# Fitting a nanobody to the strands of an RlpA-like barrel

The target was a bacterial protein containing an RlpA-like double-psi beta-barrel domain: MTKSTLVLATAALFLGASATQSQAQSRSGRAAYNLPSRHMTTAARYEPIGSILKVTNPHTGKTITVRVDGRGPYNGNRILDLSTGSFKALYGSLGRGVGPVKYTVIKRGK

The starting binder was a nanobody (VHH) of 114 residues: QVQLVESGGGLVQAGGSLRLSCAASGSISSAQLAGWYRQAPGKQRELVAAILFYTEIIYADSVKGRFTLSRDNAKNTVYLQMNSLKPEDTAVYYCNVNLDRDYWGQGTQVTVSS

Here is the predicted structure of the unmutated complex.
């Protein structure tokens, strides 16, 4: 039933645009949760504390904005450790434990 | 579903000003991000300014001090006041609002002549 995701992905291939000089900081991987909080926050493996990320569930297109308030995780292909509020917003519940994720960096922390 | 309609773009001489408006078809008061991106020909879309987490406002370094982002909750509208415009500000400007997903307007052209 889902929308035109595959169609857009196949039709919108402008390779030149993604290969330009300054590549937006984006990453794909998996996200888990560890922090019991309603706040929209995450630990991040690659991004400094204070960074702001736009985080997407690539399977549904759900997208949230989170602030990095911790570092990690450091094992496997997990790149974010979301607050429980953020994980629920992205995946609907905590039941899956770990989910696929993409993010872009809106603002890098220091 | 939220629809976003930009207005206020156009042609302006360097040093001039424009005010962009983005009217939303529904409430944006709960948006975690509301703001503007831009894309110049041959370049990637880049963030210009955003209101984050209701009150925090961030700007791209290239526009700080010249652009001012504001929001009118009663009208569900986001504004970008652009002053001291430069030719390098020439781009299509897109309104962006993040609620449960990313919503984008169709864009408005800003052209700054030297």
């Amino acid at each position: 039933m889902t929308k035109s995701t595959l169609v857009l992905a196949t039709a919108a291939l402008f390779l030149g645009a993604s290969a330009t000089q300054s590549q937006a900081q984006s990453r794909s991987g998996r996200a888990a949760y560890n922090l019991p909080s309603r706040h929209m926050t995450t630990a991040a493996r690659y991004e400094p504390i204070g960074s702001i990320l736009k985080v997407t569930n690539p399977h549904t297109g759900k997208t949230i904005t989170v602030r990095v308030d911790g570092r990690g995780p450091y094992n496997g292909n997990r790149i974010l450790d979301l607050s429980t509020g953020s994980f629920k917003a992205l995946y609907g519940s905590l039941g899956r434990g770990v989910g696929p994720v993409k993010y872009t960096v809106i603002k890098r922390g220091k | 579903q939220v629809q976003l309609v930009e207005s206020g773009g156009g042609l302006v001489q360097a040093g001039g000003s424009l005010r962009l408006s983005c009217a939303a078809s529904g409430s944006i008061s709960s948006a975690q991000l509301a703001g503007w991106y831009r894309q110049a020909p041959g370049k990637q879309r880049e963030l210009v300014a955003a209101i984050l987490f209701y009150t925090e406002i961030i700007y791209a370094d290239s526009v700080k001090g010249r652009f001012t982002l504001s929001r009118d909750n009663a009208k569900n509208t986001v504004y970008l006041q652009m002053n001291s415009l430069k030719p390098e500000d020439t781009a299509v400007y897109y309104c962006n609002v993040n609620l449960d997903r990313d919503y984008w307007g169709q864009g408005t052209q800003v052209t700054v002549s030297s």

The site lay mostly on target strands, taking in I52 and K54, the stretch from G61 to R67, and I106 and K107, along with the loop residues M40 and T60. Both chains are numbered sequentially, without an antibody scheme. All structures and effects on binding came from computation, and none was measured in a laboratory.

Each design was made from the working design, meaning the best one so far, and compared with it.

## The CDR loops across the site

The first design combined Q to L at position 32, I to M at position 58 and R to L at position 101. Q32 had hydrogen-bonded to the backbone of target T65, I58 had rested against target K107, and R101 had bonded to the backbone of target T60 while touching G61. Carrying these edits, the binder was predicted to interact far more weakly than the starting design. No reliable pose emerged. Lost hydrogen bonds may have contributed, but no edit could be blamed individually.

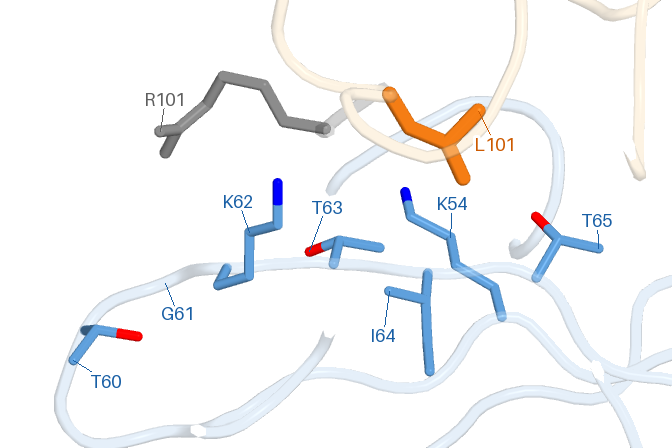
R to L at position 101 near target T60, G61 and K62, with the old side chain gray, the new one orange and target residues blue. Dashes in these pictures mark polar contacts in a single prediction; some don't hold up in repeat predictions, and the text doesn't count them.

Next came F to N at position 53, in CDR2, where the ring had lain across target T65, V66 and R67. Under this edit, predicted affinity fell steeply. The binder could not be placed with confidence, suggesting that a small polar amide was a poor substitute for a broad nonpolar face.

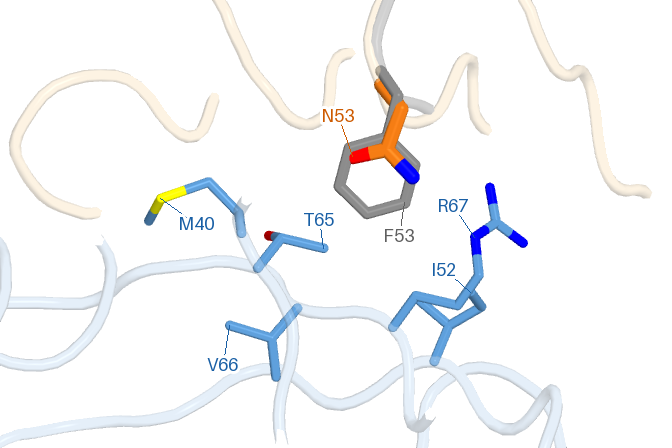
F to N at position 53, laid onto the earlier pose beside target T65, V66 and R67.

## CDR3 and the patch around target K54 and T63

The edit N to V at position 98 replaced a residue that had touched target T63 and I64 and hydrogen-bonded to the backbones of T63 and T65, as well as to the T65 side chain. Computed binding strength seemed higher than for the working design, and V98 was carried forward.

Valine gave up those bonds and nestled against target K54, T63 and I64. Binder L33 also reached target I106, while binder Y37 lost a hydrogen bond to target K54. A polar group must shed water to enter an interface, so nonpolar packing may have been the better bargain here.

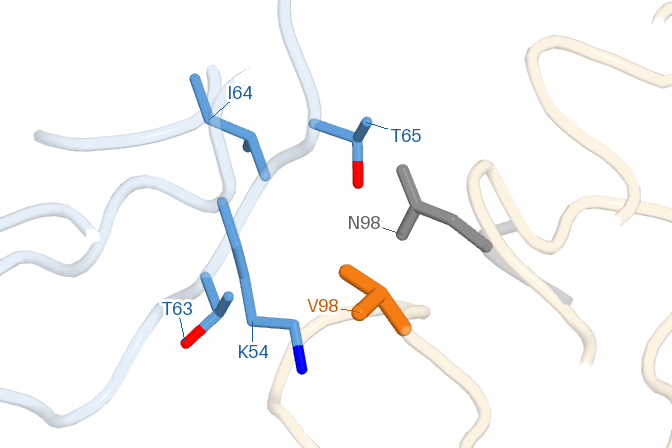
N to V at position 98, with target K54, T63, I64 and T65.

The following design made D to T at position 102. The aspartate had touched target K54 and T63 and formed a salt bridge with the lysine. With threonine, the binder ended up binding far worse in the prediction. Only the T63 contact remained, which pointed to the charge pair with K54 as an important anchor.

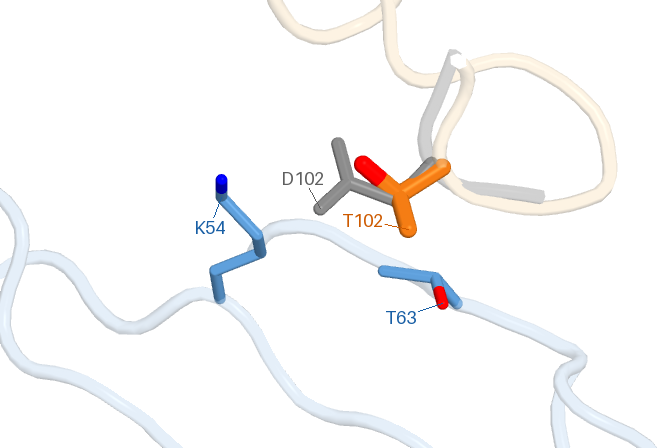
D to T at position 102, with target K54 and T63.

With L to N at position 99, the edit fell on a residue that had only grazed target T63. Predicted binding moved in neither direction to speak of, and leucine stayed. The pose shifted, but asparagine was just as marginal to T63, so this side chain probably contributed little.

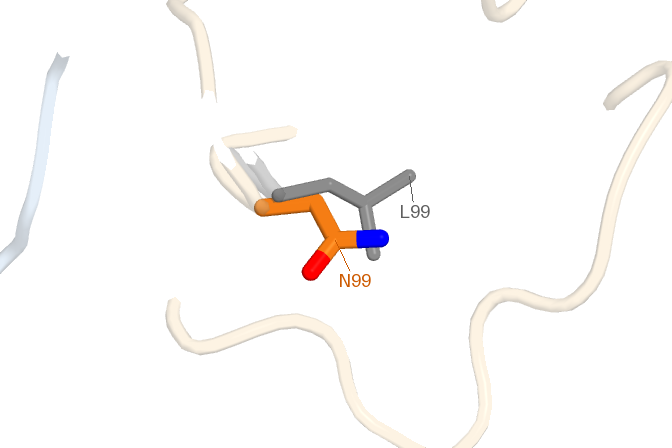
L to N at position 99, with no target residue near enough to draw.

Then came V to T at position 98, where valine had sat against target K54, T63 and I64. Per the model, binding moved downward relative to the working design. Threonine kept T63 and I64 but lost K54. It has nearly the shape of valine, with a hydroxyl in place of a methyl, so the comparison suggested a preference for nonpolar surface, perhaps against the hydrocarbon part of the lysine.

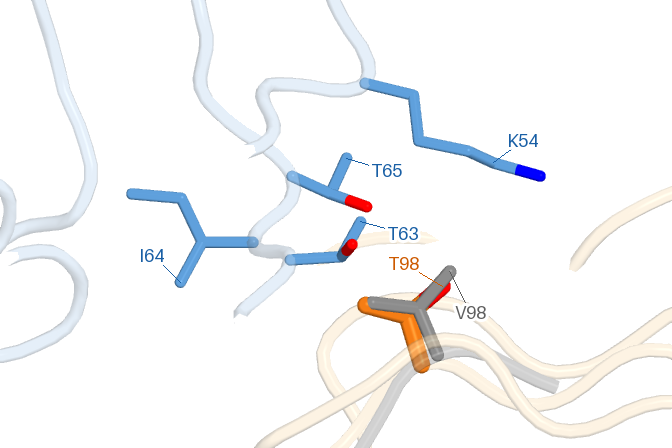
V to T at position 98, with target K54, T63 and I64.

Another design joined Q to Y at position 32, V to N at position 98 and D to L at position 100. Q32 had bonded to the backbone of target T65, V98 had met target K54, T63 and I64, and D100 had paired backbone to backbone with target T63. Carrying all three, the binder formed a modelled interaction that roughly matched that of the working design, which was retained.

In a shifted pose, Y32 lay against target M40, I64 and T65, N98 recovered its hydrogen bonds, and L100 kept the backbone pairing while reaching target A89. Binder F53 gained target M40, and binder L33 moved from target I106 to T65. Since asparagine had been the poorer residue at 98, the other edits may have offset its cost.

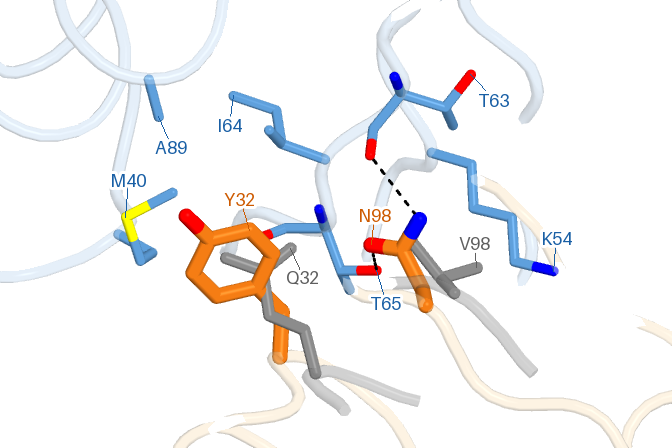
V to N at position 98 and Q to Y at position 32, with target M40, K54, T63, I64 and T65.

## The loops around target T65 and I106

The edit F to L at position 53 exchanged the ring that had covered target I52, T65, V66 and R67 for a branched chain. Under it, computed affinity declined. Leucine found no lasting contact, and binder V98 lost target I64, although binder L47 gained target I106. Hydrophobicity alone appeared insufficient without the reach and flat face of the ring.

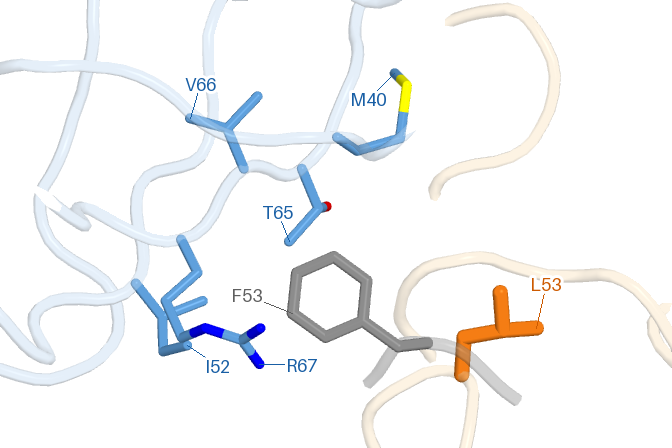
F to L at position 53, with target I52, T65, V66 and R67.

In CDR1, L to I at position 33 altered a residue that had leaned on target I106. Predicted binding strength for this variant seemed lower than for the working design. Isoleucine touched target K54 and T65 as well as I106, but binder V98 again lost target I64. Branching nearer the backbone may have disturbed the neighboring fit, despite the added contacts.

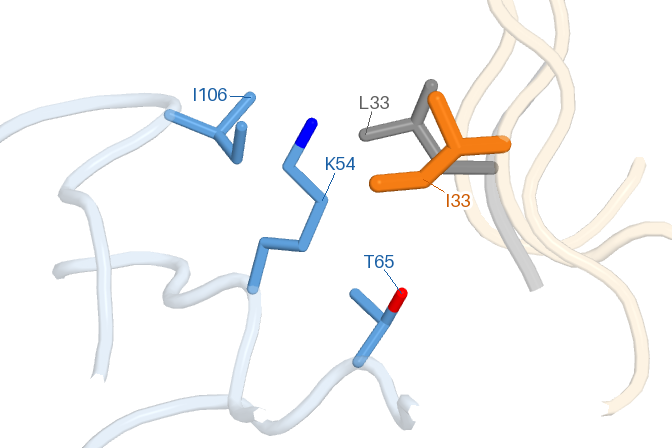
L to I at position 33, with target K54, T65 and I106.

The next design brought together Q to Y at position 32, D to G at position 100 and R to Y at position 101. The old residues had hydrogen-bonded to the target backbone at T65, T63 and T60, respectively, and R101 had also touched target G61. As for this combination, the binder ended up binding better in the model, and all three edits entered the working design.

Y32 spread over target M40, I64 and T65, with a backbone hydrogen bond to T65. G100 preserved the pairing with target T63, which needs no side chain, and Y101 lay along target G61 and K62. Binder F53 also gained target M40. Broader aromatic packing was a plausible cause, though the credit belonged to the set.

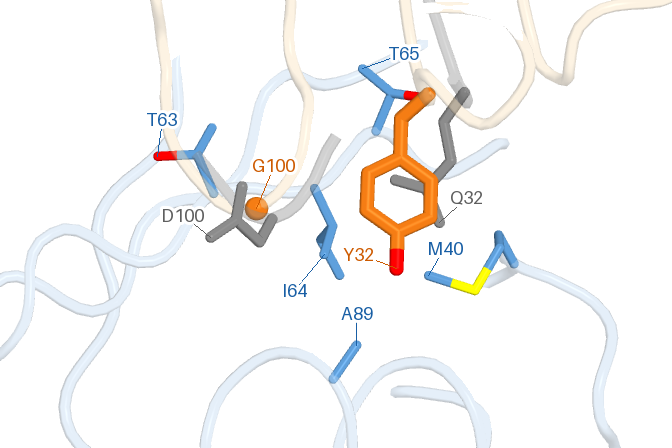
Q to Y at position 32 and D to G at position 100, with target M40, T63, I64 and T65.

## The CDR2 and CDR3 flanks

The edit I to R at position 58 changed the residue resting against target K107. The predicted direction for binding was sharply downward. No dependable pose was found, but repulsion was a reasonable inference, since the edit put a positive charge beside a lysine.

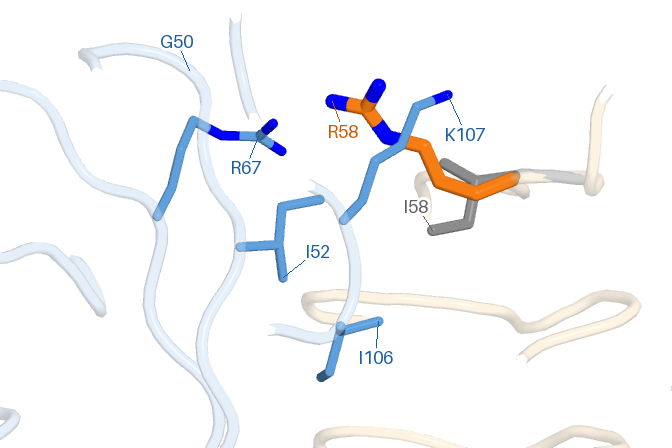
I to R at position 58, laid onto the earlier pose near target I52, R67, I106 and K107.

On the other flank, Y to H at position 101 replaced the ring lying along target G61 and K62. Per the model, binding moved neither clearly up nor down, and tyrosine stayed. Histidine lost K62 but still touched G61 and hydrogen-bonded to its backbone, possibly an even trade.

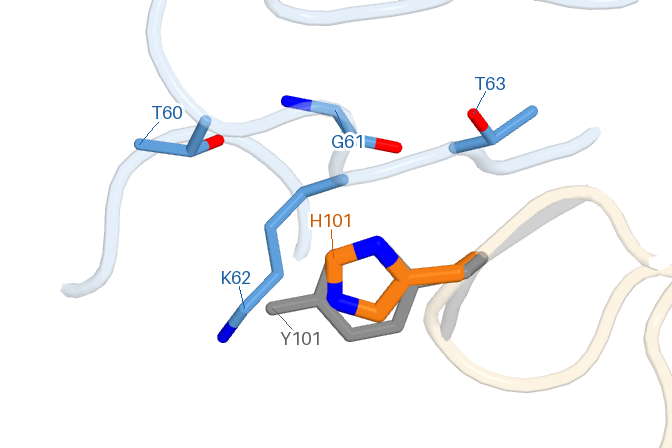
Y to H at position 101, with target T60, G61 and K62.

Back in CDR2, L to S at position 52 edited the binder leucine that had met the target's I52. Carrying serine, the binder was expected to form a much weaker interaction than the working design. Serine held no stable contact, and neighboring F53 lost target M40 and T65, although binder E56 gained a salt bridge to target K107. The leucine probably both supplied hydrophobic contact and helped position the ring next to it.

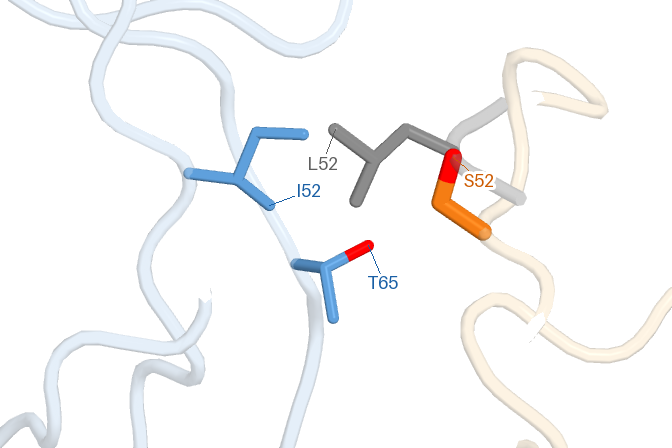
L to S at binder position 52, with target I52 and T65.

A further design combined F to L at position 53, I to V at position 58 and G to N at position 100. F53 had covered target M40, T65 and V66, I58 had met target K107, and G100 had paired with target T63. Under these edits, modelled affinity dropped. The pose shifted, L53 retained only M40, and V58 scarcely reached K107, while N100 kept the backbone bond. Leucine at 53 had already been unfavorable alone, making it a likely contributor, but the other effects could not be separated.

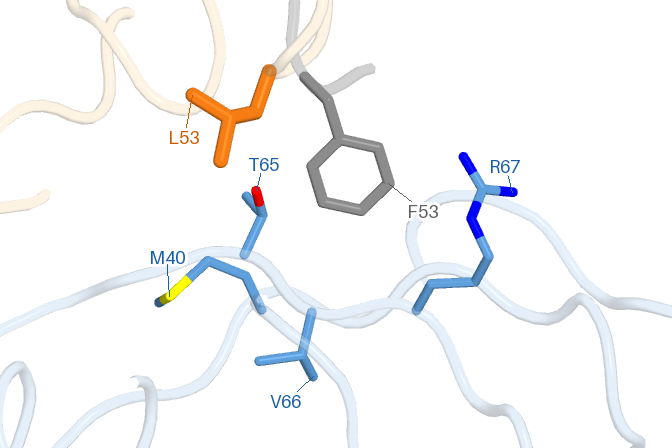
F to L at position 53, with target M40, T65, V66 and R67.

## CDR1 and CDR3 along the target strand from G61

The edit A to M at position 34 concerned a CDR1 residue with no persistent contact to the target. Predicted binding strength seemed higher than for the working design, and M34 was carried forward.

Methionine made no steady contact either. Elsewhere, binder L52 gained target I106 and binder E56 formed a salt bridge with target K107, while Y32 lost target I64 and F53 lost target M40. The larger side chain may have adjusted the loops from within the nanobody, but the contacts did not settle the cause.

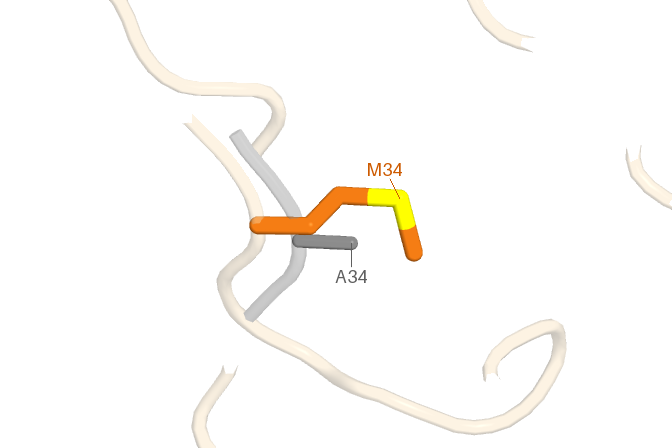
A to M at position 34, with no target residue near enough to draw.

Next was Y to W at position 101, where tyrosine had lain against target G61 and K62. With tryptophan, the binder ended up binding about as well as before in the prediction, and the edit was not kept. The pose shifted, the larger ring added target V7 and T60, and binder I58 reached target I106. The position seemed tolerant of different rings, with no evident reward for extra size.

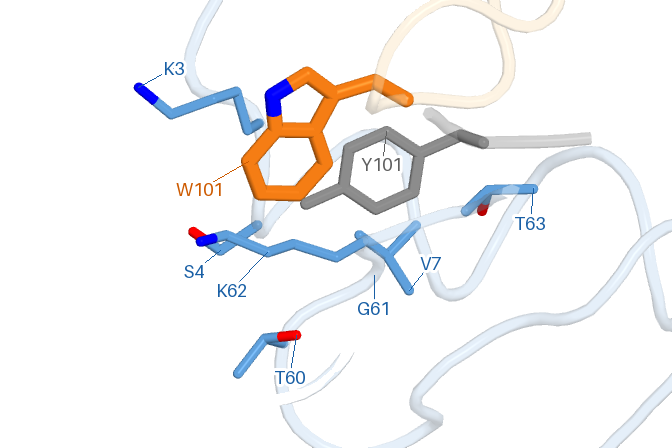
Y to W at position 101, with target V7, T60, G61 and K62.

Then Y to V at position 32, L to I at position 52 and Y to M at position 101 were made together. Y32 had touched target M40 and T65, L52 target I52 and I106, and Y101 target G61 and K62. The computed direction for binding was downward.

In the shifted pose, V32 lost M40 and the binder's new isoleucine lost I106, while M101 kept the tyrosine's partners. Binder L47 picked up target I106, but L33 left target T65 and the bridge from E56 to target K107 broke. The beta-branched residues may have covered the site less well, though none was tested alone.

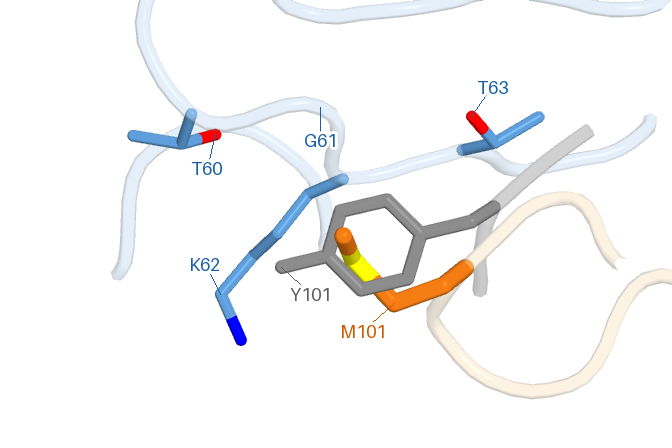
Y to M at position 101, with target T60, G61 and K62.

The edit L to K at position 33 replaced a leucine seated against target T65 and I106. Per the model, binding moved far downward relative to the working design. The complex had no trustworthy pose, and one likely reason was the cost of burying a charge against a largely nonpolar patch.

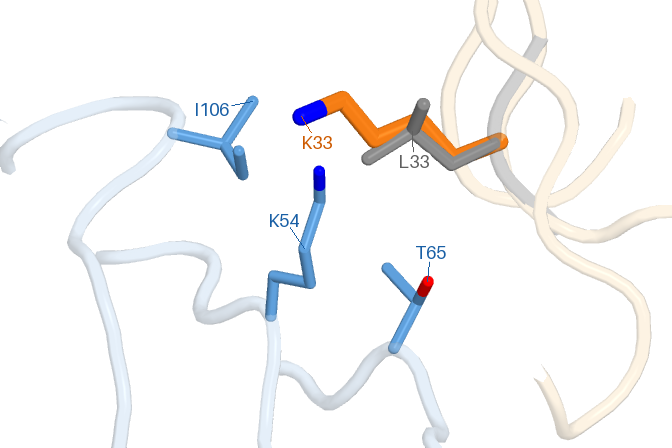
L to K at position 33, laid onto the earlier pose with target K54, T65 and I106.

With G to V at position 100, a side chain was added where glycine had paired with the backbone of target T63. Carrying valine, the binder formed a predicted interaction weaker than that of the working design. The backbone bond survived and valine also touched target K62, so lost contacts did not explain the result. A beta-branched residue may have suited the loop's conformation less well.

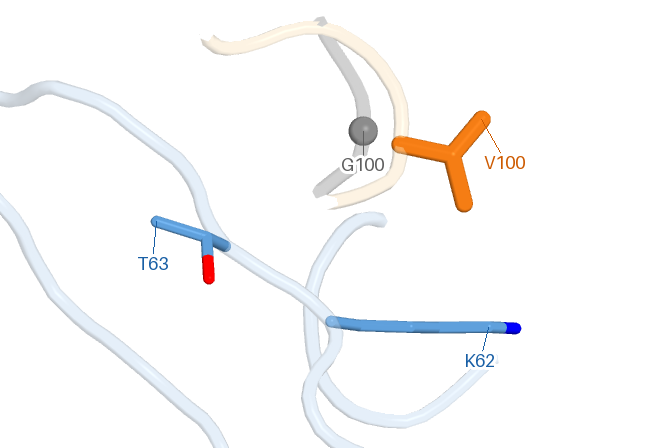
G to V at position 100, with target K62 and T63.

## The whole interface

The best design overall was the one that introduced M34: QVQLVESGGGLVQAGGSLRLSCAASGSISSAYLMGWYRQAPGKQRELVAAILFYTEIIYADSVKGRFTLSRDNAKNTVYLQMNSLKPEDTAVYYCNVVLGYDYWGQGTQVTVSS

It carried Q to Y at position 32, A to M at position 34, N to V at position 98, D to G at position 100 and R to Y at position 101. Its interface was modelled with confidence, and it was predicted to bind far better than the starting design.

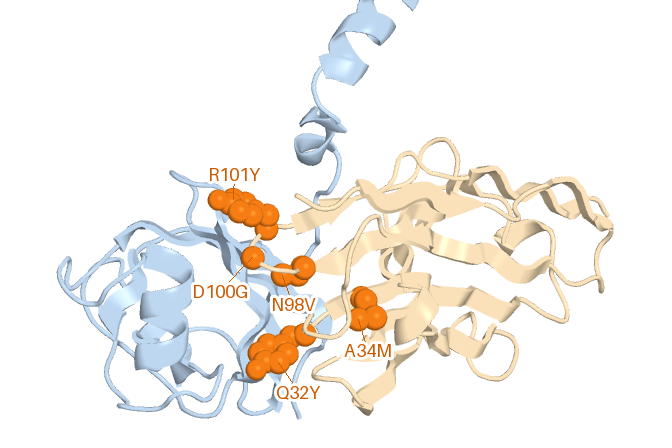
The final complex, with the target pale blue, the binder pale orange and side chains that differ from the start as orange spheres.

The predictions favored a binder that covered the target's strands with well-fitted nonpolar side chains. The clearest preferences were phenylalanine at 53 over target I52 and T65 to R67, leucine at 52 against target I52 and I106, leucine at 33 against target T65 and I106, and valine at 98 against target K54, T63 and I64. They also favored aspartate at 102 to pair with target K54. Binder N96 hydrogen-bonded to that same lysine and E56 bridged to target R67 and K107, though neither was tested by an edit.

Tyrosine at 32, glycine at 100 and tyrosine at 101 were favored as a group, with position 100 pairing through its backbone and position 101 accepting histidine or tryptophan about equally. Methionine at 34 appeared to help indirectly. The predictions argued against positive charges at 33 or 58, small polar residues at 52, 53 or 98, beta-branching at 33 or 100, and giving up either the ring at 53 or the negative charge at 102.